Nanobody mutations against maize profilin-8

The target was profilin-8 from Zea mays, with the sequence: SWQAYVDEHLMCEIEGHHLTSAAIVGHDGAAWAQSTAFPEFKTEDMANIMKDFDEPGHLAPTGLFLGPTKYMVIQGEPGAVIRGKKGSGGITVKKTGQALVVGIYDEPMTPGQCNMVVERLGDYLLKQGL

The starting nanobody (VHH), numbered sequentially along its chain, was: QLQLVESGGGLVQAGGSLRLSCTASGSADVMGWFRQGPGKEREFVASINVRSGSTYYVDSVKGRFTISRDNAKNTLYLQMNSLKSEDTAVYYCAAFVLSLSDLETHWGKGTRVTVSS

All structures and binding outcomes here were computed, not measured.

The first candidate was S101->G. The starting binder had no reliable placement on the target, so the serine had no contacts to assign. The mutation was predicted to be advantageous, and this design became the reference. The binder now settled into a pose with G101 grazing target S1 and Q3. Glycine may have let the loop bend or approach more closely than a side chain allowed.

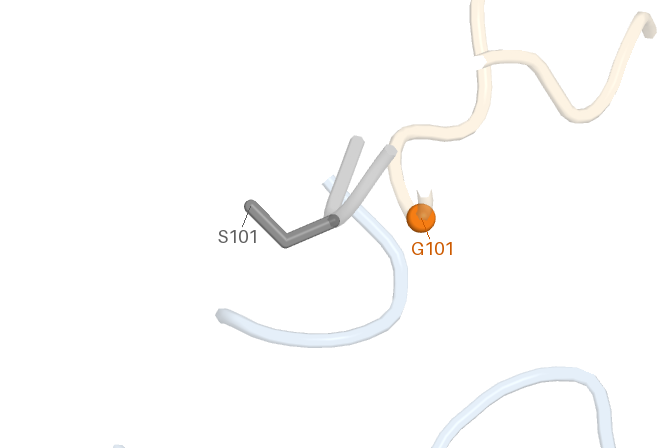
Close-up of S101->G with the old binder laid onto the new pose, old side chain in gray and new in orange; target residues, otherwise blue, are too distant to be drawn. Here and below, any dashes link polar atoms that lie close in one sampled model; the discussion ignores those that don't recur across predictions.

N49->T replaced a binder asparagine that only brushed target Q98. Predicted affinity was far lower, and N49 stayed. No dependable pose remained. The branched threonine may have fitted poorly where an amide had been, though so faint a contact did not explain the size of the loss.

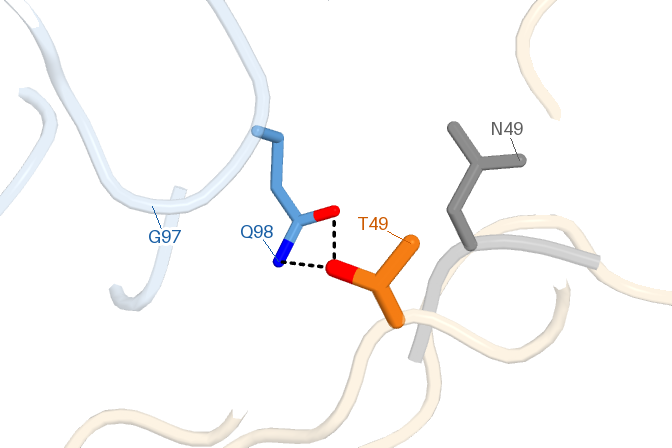
N49->T, with target G97 and Q98.

Binder V30 rested against target Q98 and L130, and V30->I lengthened it by one carbon. The candidate probably came out behind in the prediction and was not kept. I30 held those contacts and added target W32, but binder F34 lost its packing on target Q128. The added bulk may have eased another part of the binder off the surface.

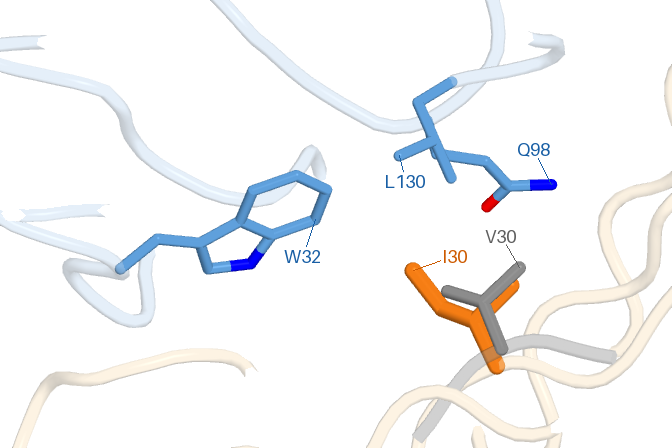
V30->I, with target W32, Q98 and L130.

D102->Y put an aromatic ring in place of a binder aspartate that lay against target S1. Computed binding went down sharply, leaving the reference unchanged. The binder could no longer be placed with confidence. A small acidic side chain plausibly suited the target's polar amino terminus better than a bulky ring.

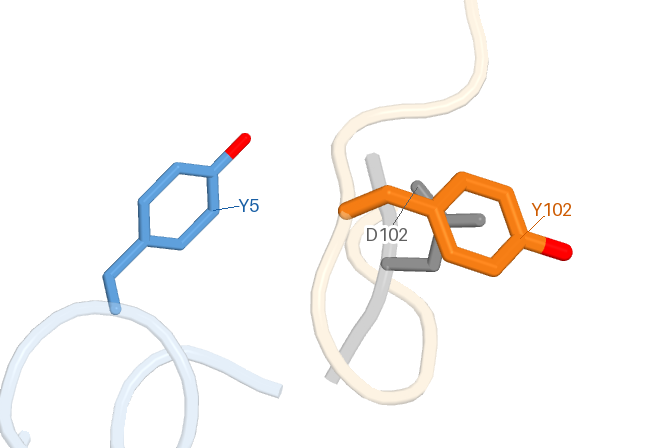
D102->Y, with target Y5 and the old binder laid onto the new pose.

S54->R changed a binder serine whose backbone hydrogen-bonded to target Q98. It was predicted to be damaging and was not carried forward. The resulting pose was too uncertain for its contacts to show why.

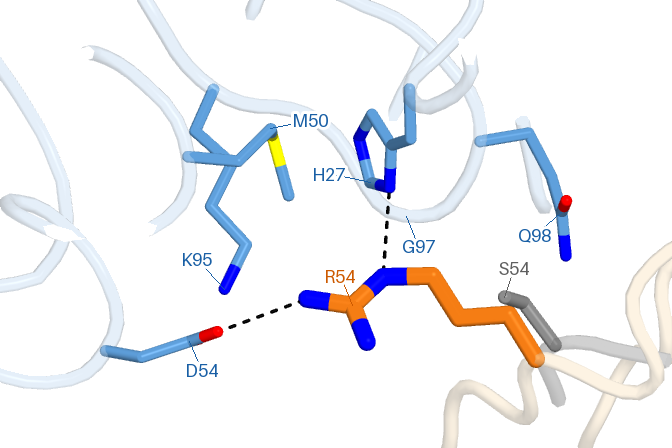
S54->R, with target H27, M50, D54, K95, G97 and Q98.

Next door, T55->K altered a binder threonine in marginal contact with target Q98. Predicted affinity was probably lower, so T55 remained. The lysine found no steady partner. Elsewhere, binder F96 gained packing on target Q128, while binder L103 gained packing on target Y124 and a backbone hydrogen bond to target Y5. These gains did not account for the apparent decline.

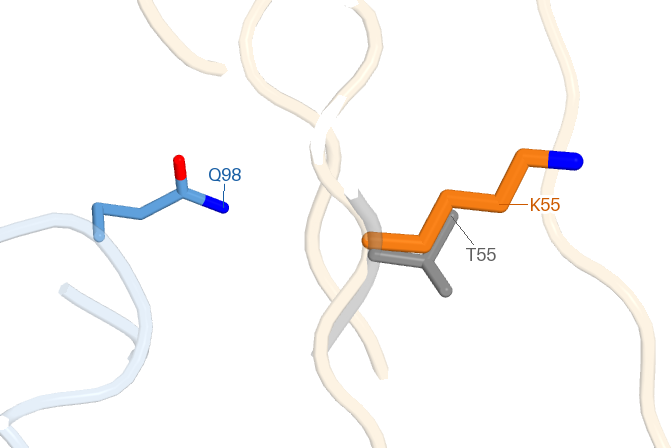
T55->K, with target Q98.

Binder L98 sat against target W2 and W32 before the mutation L98->M. This candidate came out behind in the prediction and was dropped. It had no well-defined pose. Both side chains are hydrophobic, so the compact, branched shape of leucine may have matched the tryptophans better than flexible methionine.

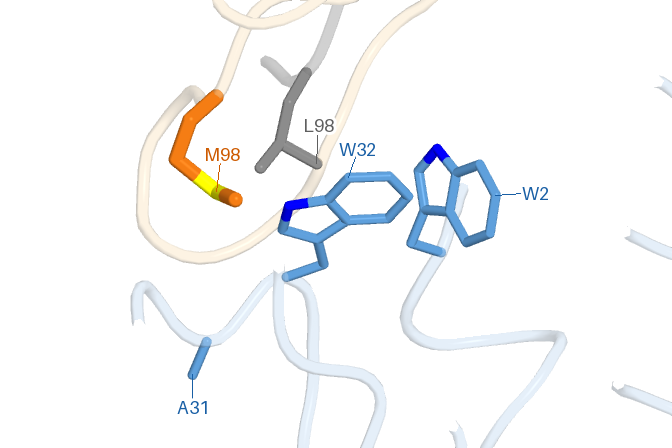
L98->M, with target W2, A31 and W32.

S54->L placed a hydrophobic side chain where the binder's serine made its backbone hydrogen bond to target Q98. It was predicted to be tolerated, with essentially no change, and the reference kept serine. L54 preserved the bond and packed against target H27 and Q98. Binder F96, L98 and L103 gained contacts, but binder Y56 lost its packing on target G129, as did binder L103 on target W2. Gains and losses may have cancelled.

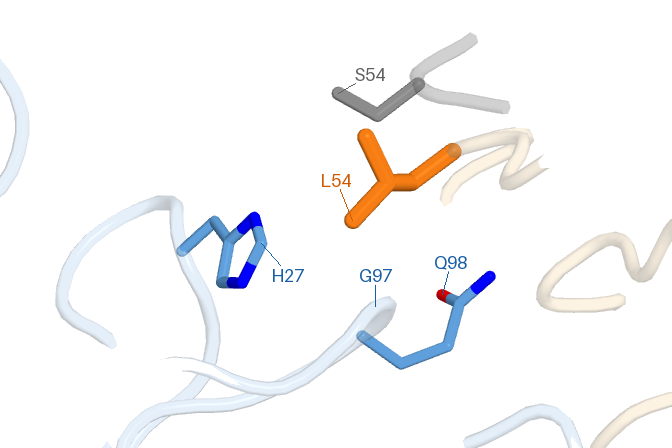
S54->L, with target H27, G97 and Q98.

T105->K replaced a binder threonine that had no consistent contact with the target. Computed binding went up, and the candidate became the reference. K105 lay along target Q128, at the end of a helix, hydrogen-bonding to both its side chain and its backbone. Lysine's reach probably made this possible. Binder N49 also gained a hydrogen bond to target Q98, while binder S47 and S54 lost theirs to that residue, and S47 lost its bond to the backbone of target G129.

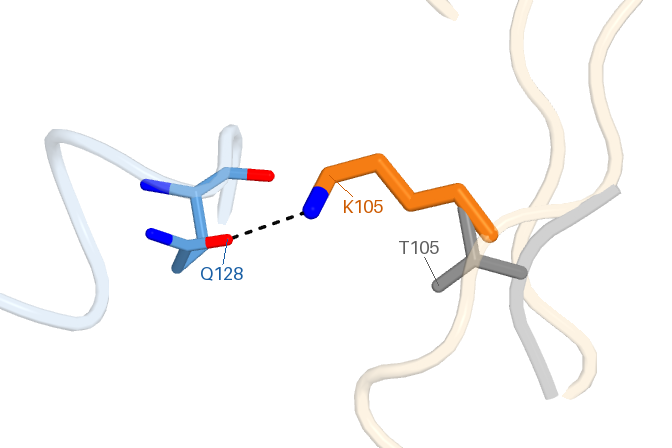
T105->K, with target Q128 and the old binder laid onto the new pose.

S54->R was tried on this reference, in which the binder's serine only skimmed target Q98. Predicted affinity was higher, and the arginine was carried forward. R54 formed a salt bridge with target D54, hydrogen-bonded to target H27 and packed against target M50, which apparently outweighed the like charge of nearby target K95. The same mutation had been damaging in the prediction before T105->K, so the rearranged interface may have positioned arginine to use these partners.

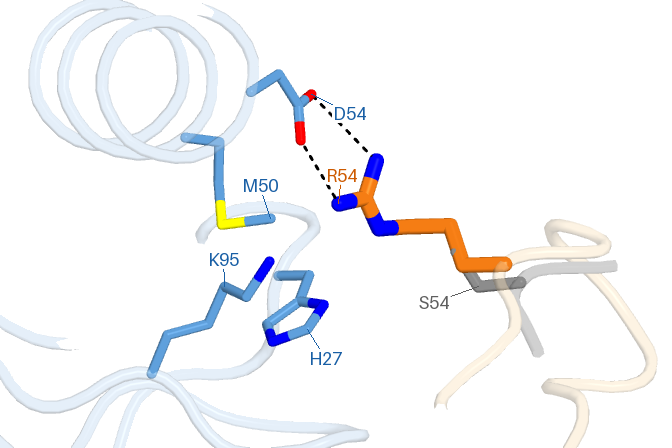
S54->R, with target H27, M50, D54 and K95.

F96->Y added a hydroxyl to a binder ring that leaned on target G129 and L130. Computed binding stayed about level, and F96 was retained. Y96 packed on target L130 alone. Binder V30, L98 and L103 picked up packing, but L98 lost a backbone hydrogen bond to target W2 and L103 left target Y124 and L130. The hydroxyl seemed to reshuffle contacts without net benefit.

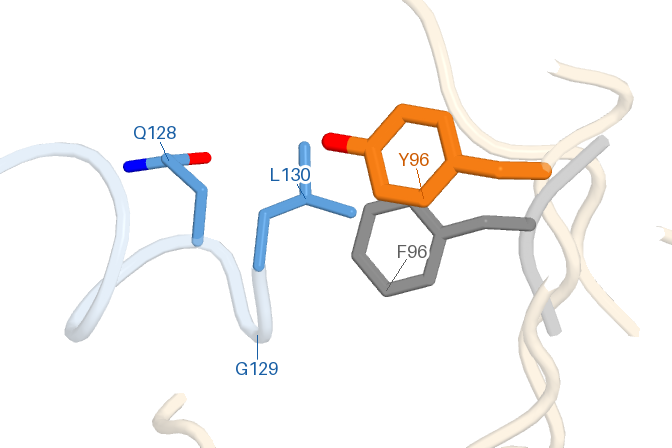
F96->Y, with target Q128, G129 and L130.

Binder G101 by now shared a backbone-to-backbone hydrogen bond with target S1, and G101->F gave it a large side chain. The candidate came out far behind in the prediction, so glycine stayed. No reliable pose was found. The ring may have obstructed the close backbone approach, or the loop may have needed glycine's flexibility.

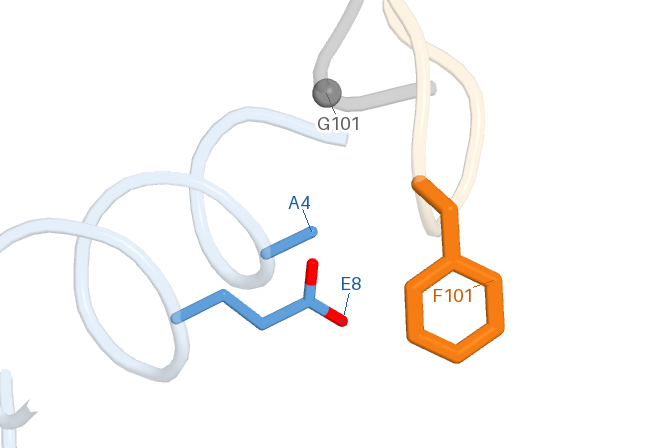
G101->F, with target A4 and E8 and the old binder laid onto the new pose.

N49->T was repeated with the binder's asparagine now hydrogen-bonded to target Q98. It was predicted to be severely damaging and was discarded. Once more the binder lacked a settled position. The losses on both backgrounds suggested that threonine could not reproduce the reach or shape of the amide.

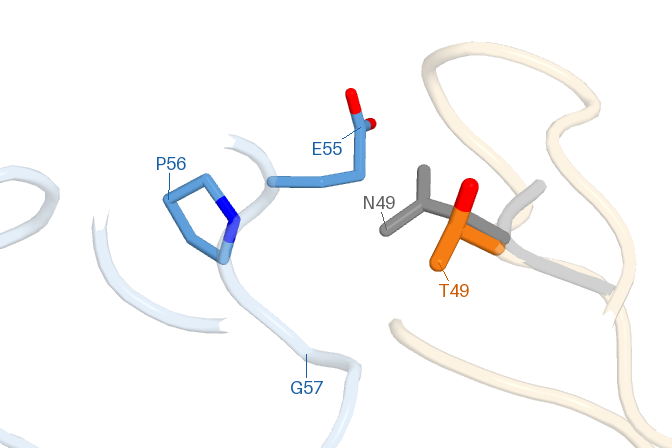
N49->T, with target E55, P56 and G57 and the old binder laid onto the new pose.

L100->F exchanged a binder leucine without a stable target contact for an aromatic residue. It came out slightly ahead in the prediction and became the reference. F100 only grazed target S1 and W2, but binder Y56 gained packing on target T96, and binder L98 on target Q98. The small benefit may have come indirectly, through the seating of the loop.

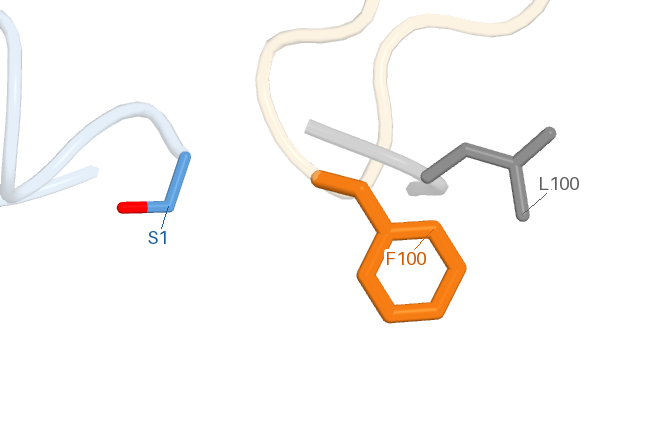
L100->F, with target S1.

F100->G removed that binder ring from its light contact with target S1 and W2. Computed binding went down steeply, and F100 was kept. G100 still brushed target S1, but the pose shifted. Binder F34 came away from target Q128 and G129, binder V30 moved from target Q98 to L130, and binder S47 regained its earlier hydrogen bonds. Bulk here probably helped hold the loop in shape.

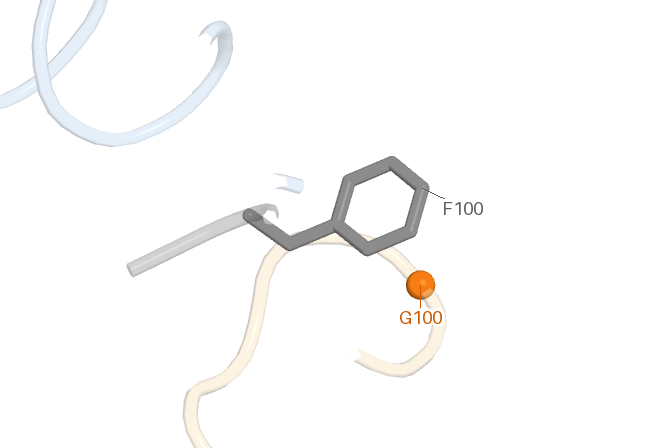
F100->G, with the old binder laid onto the new pose and no target residue near enough to draw.

F100->K put a long, charged side chain in place of the same binder ring beside target S1 and W2. Predicted affinity was much lower, and the reference stood. The candidate had no trustworthy pose. Taken with leucine, phenylalanine and glycine, this suggested that the position needed hydrophobic bulk rather than length alone.

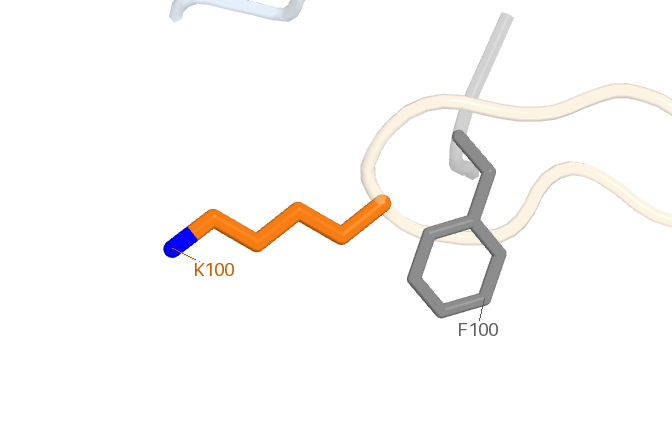
F100->K, with the old binder laid onto the new pose and no target residue within drawing range.

K105->Q replaced the binder lysine that packed against and hydrogen-bonded to target Q128. The mutation was predicted to be strongly damaging and was not adopted. The binder's placement became uncertain. Glutamine can donate hydrogen bonds, but like the original threonine it is shorter than lysine and neutral, so reach, charge or both probably mattered.

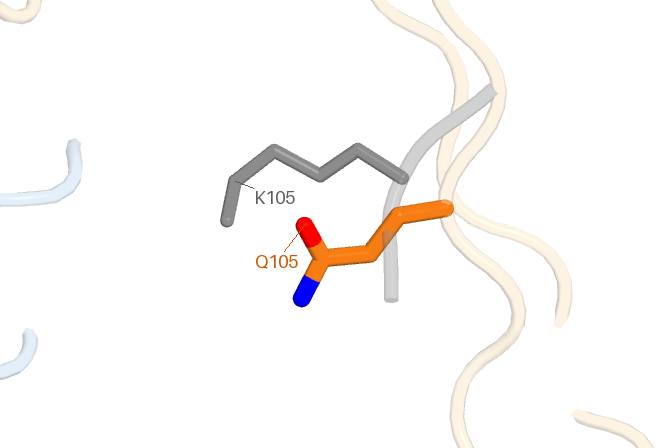
K105->Q, with the old binder laid onto the new pose and no target residue close enough to show.

G101->I introduced a branched side chain where the binder's glycine lightly touched target S1, W2 and Y5. Computed binding went far down, and G101 remained. No convincing pose emerged, as with serine and phenylalanine, which supported the idea that this spot needed glycine's small size or backbone freedom.

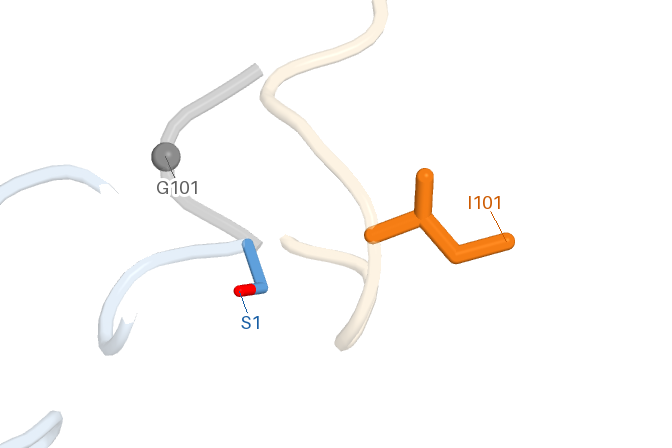
G101->I, with target S1 and the old binder laid onto the new pose.

L103->G removed a binder side chain nestled among target Y5, Y124, Q128 and L130. The candidate came out far behind in the prediction, and leucine was retained. G103 made no lasting target contact. Binder F34 and F96 lost their packing on target G129, and binder Y56 on target T96, while binder V30 and S47 gained contacts. Leucine had probably anchored the loop in the hydrophobic patch where the target's terminal helices meet.

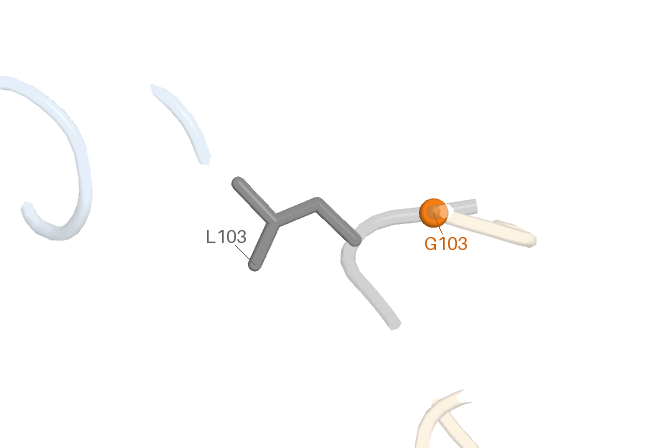
L103->G, with the old binder laid onto the new pose and no target residue near enough to appear.

The best design was S54->R + L100->F + S101->G + T105->K. Its predicted affinity was far higher than that of the start, and its interface was modelled with moderate confidence. Its sequence was: QLQLVESGGGLVQAGGSLRLSCTASGSADVMGWFRQGPGKEREFVASINVRSGRTYYVDSVKGRFTISRDNAKNTLYLQMNSLKSEDTAVYYCAAFVLSFGDLEKHWGKGTRVTVSS

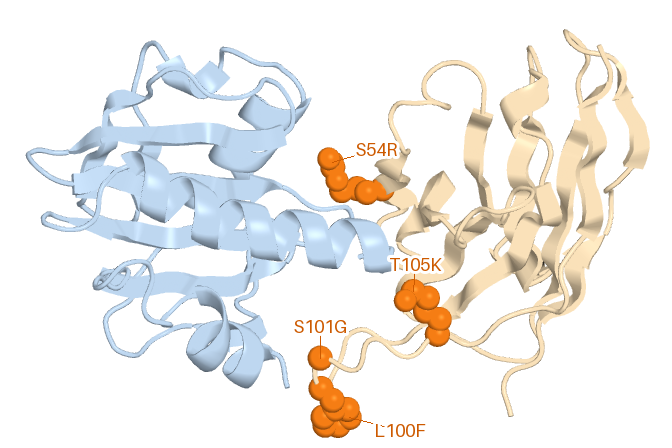
The whole final complex, with the target in pale blue, the binder in pale orange and side chains that differ from the start as orange spheres.

The predictions favored hydrophobic packing around the target's neighboring chain ends. Binder L103 filled the patch of target Y5, Y124, Q128 and L130, while binder L98 lay on target W32 and Q98 and made a backbone hydrogen bond to target W2. The binder's aromatic F34, F44 and F96 surrounded target G129, its Y56 covered target K95, T96, G97 and L126, and its small V30 met target Q98. Among polar contacts, the predictions favored binder N49 for target Q98 and the long, positive K105 for target Q128. Binder R54, paired with target D54, helped only once K105 was present.

The predictions also favored a large hydrophobic residue at binder position 100 and glycine at 101, although neither touched the target much. The binder changes they disfavored were glycine at 100 or 103, lysine at 100, a side chain at 101, tyrosine for D102, threonine for N49, methionine for L98 and a shorter, neutral residue for K105, and probably also isoleucine at 30 and lysine at 55.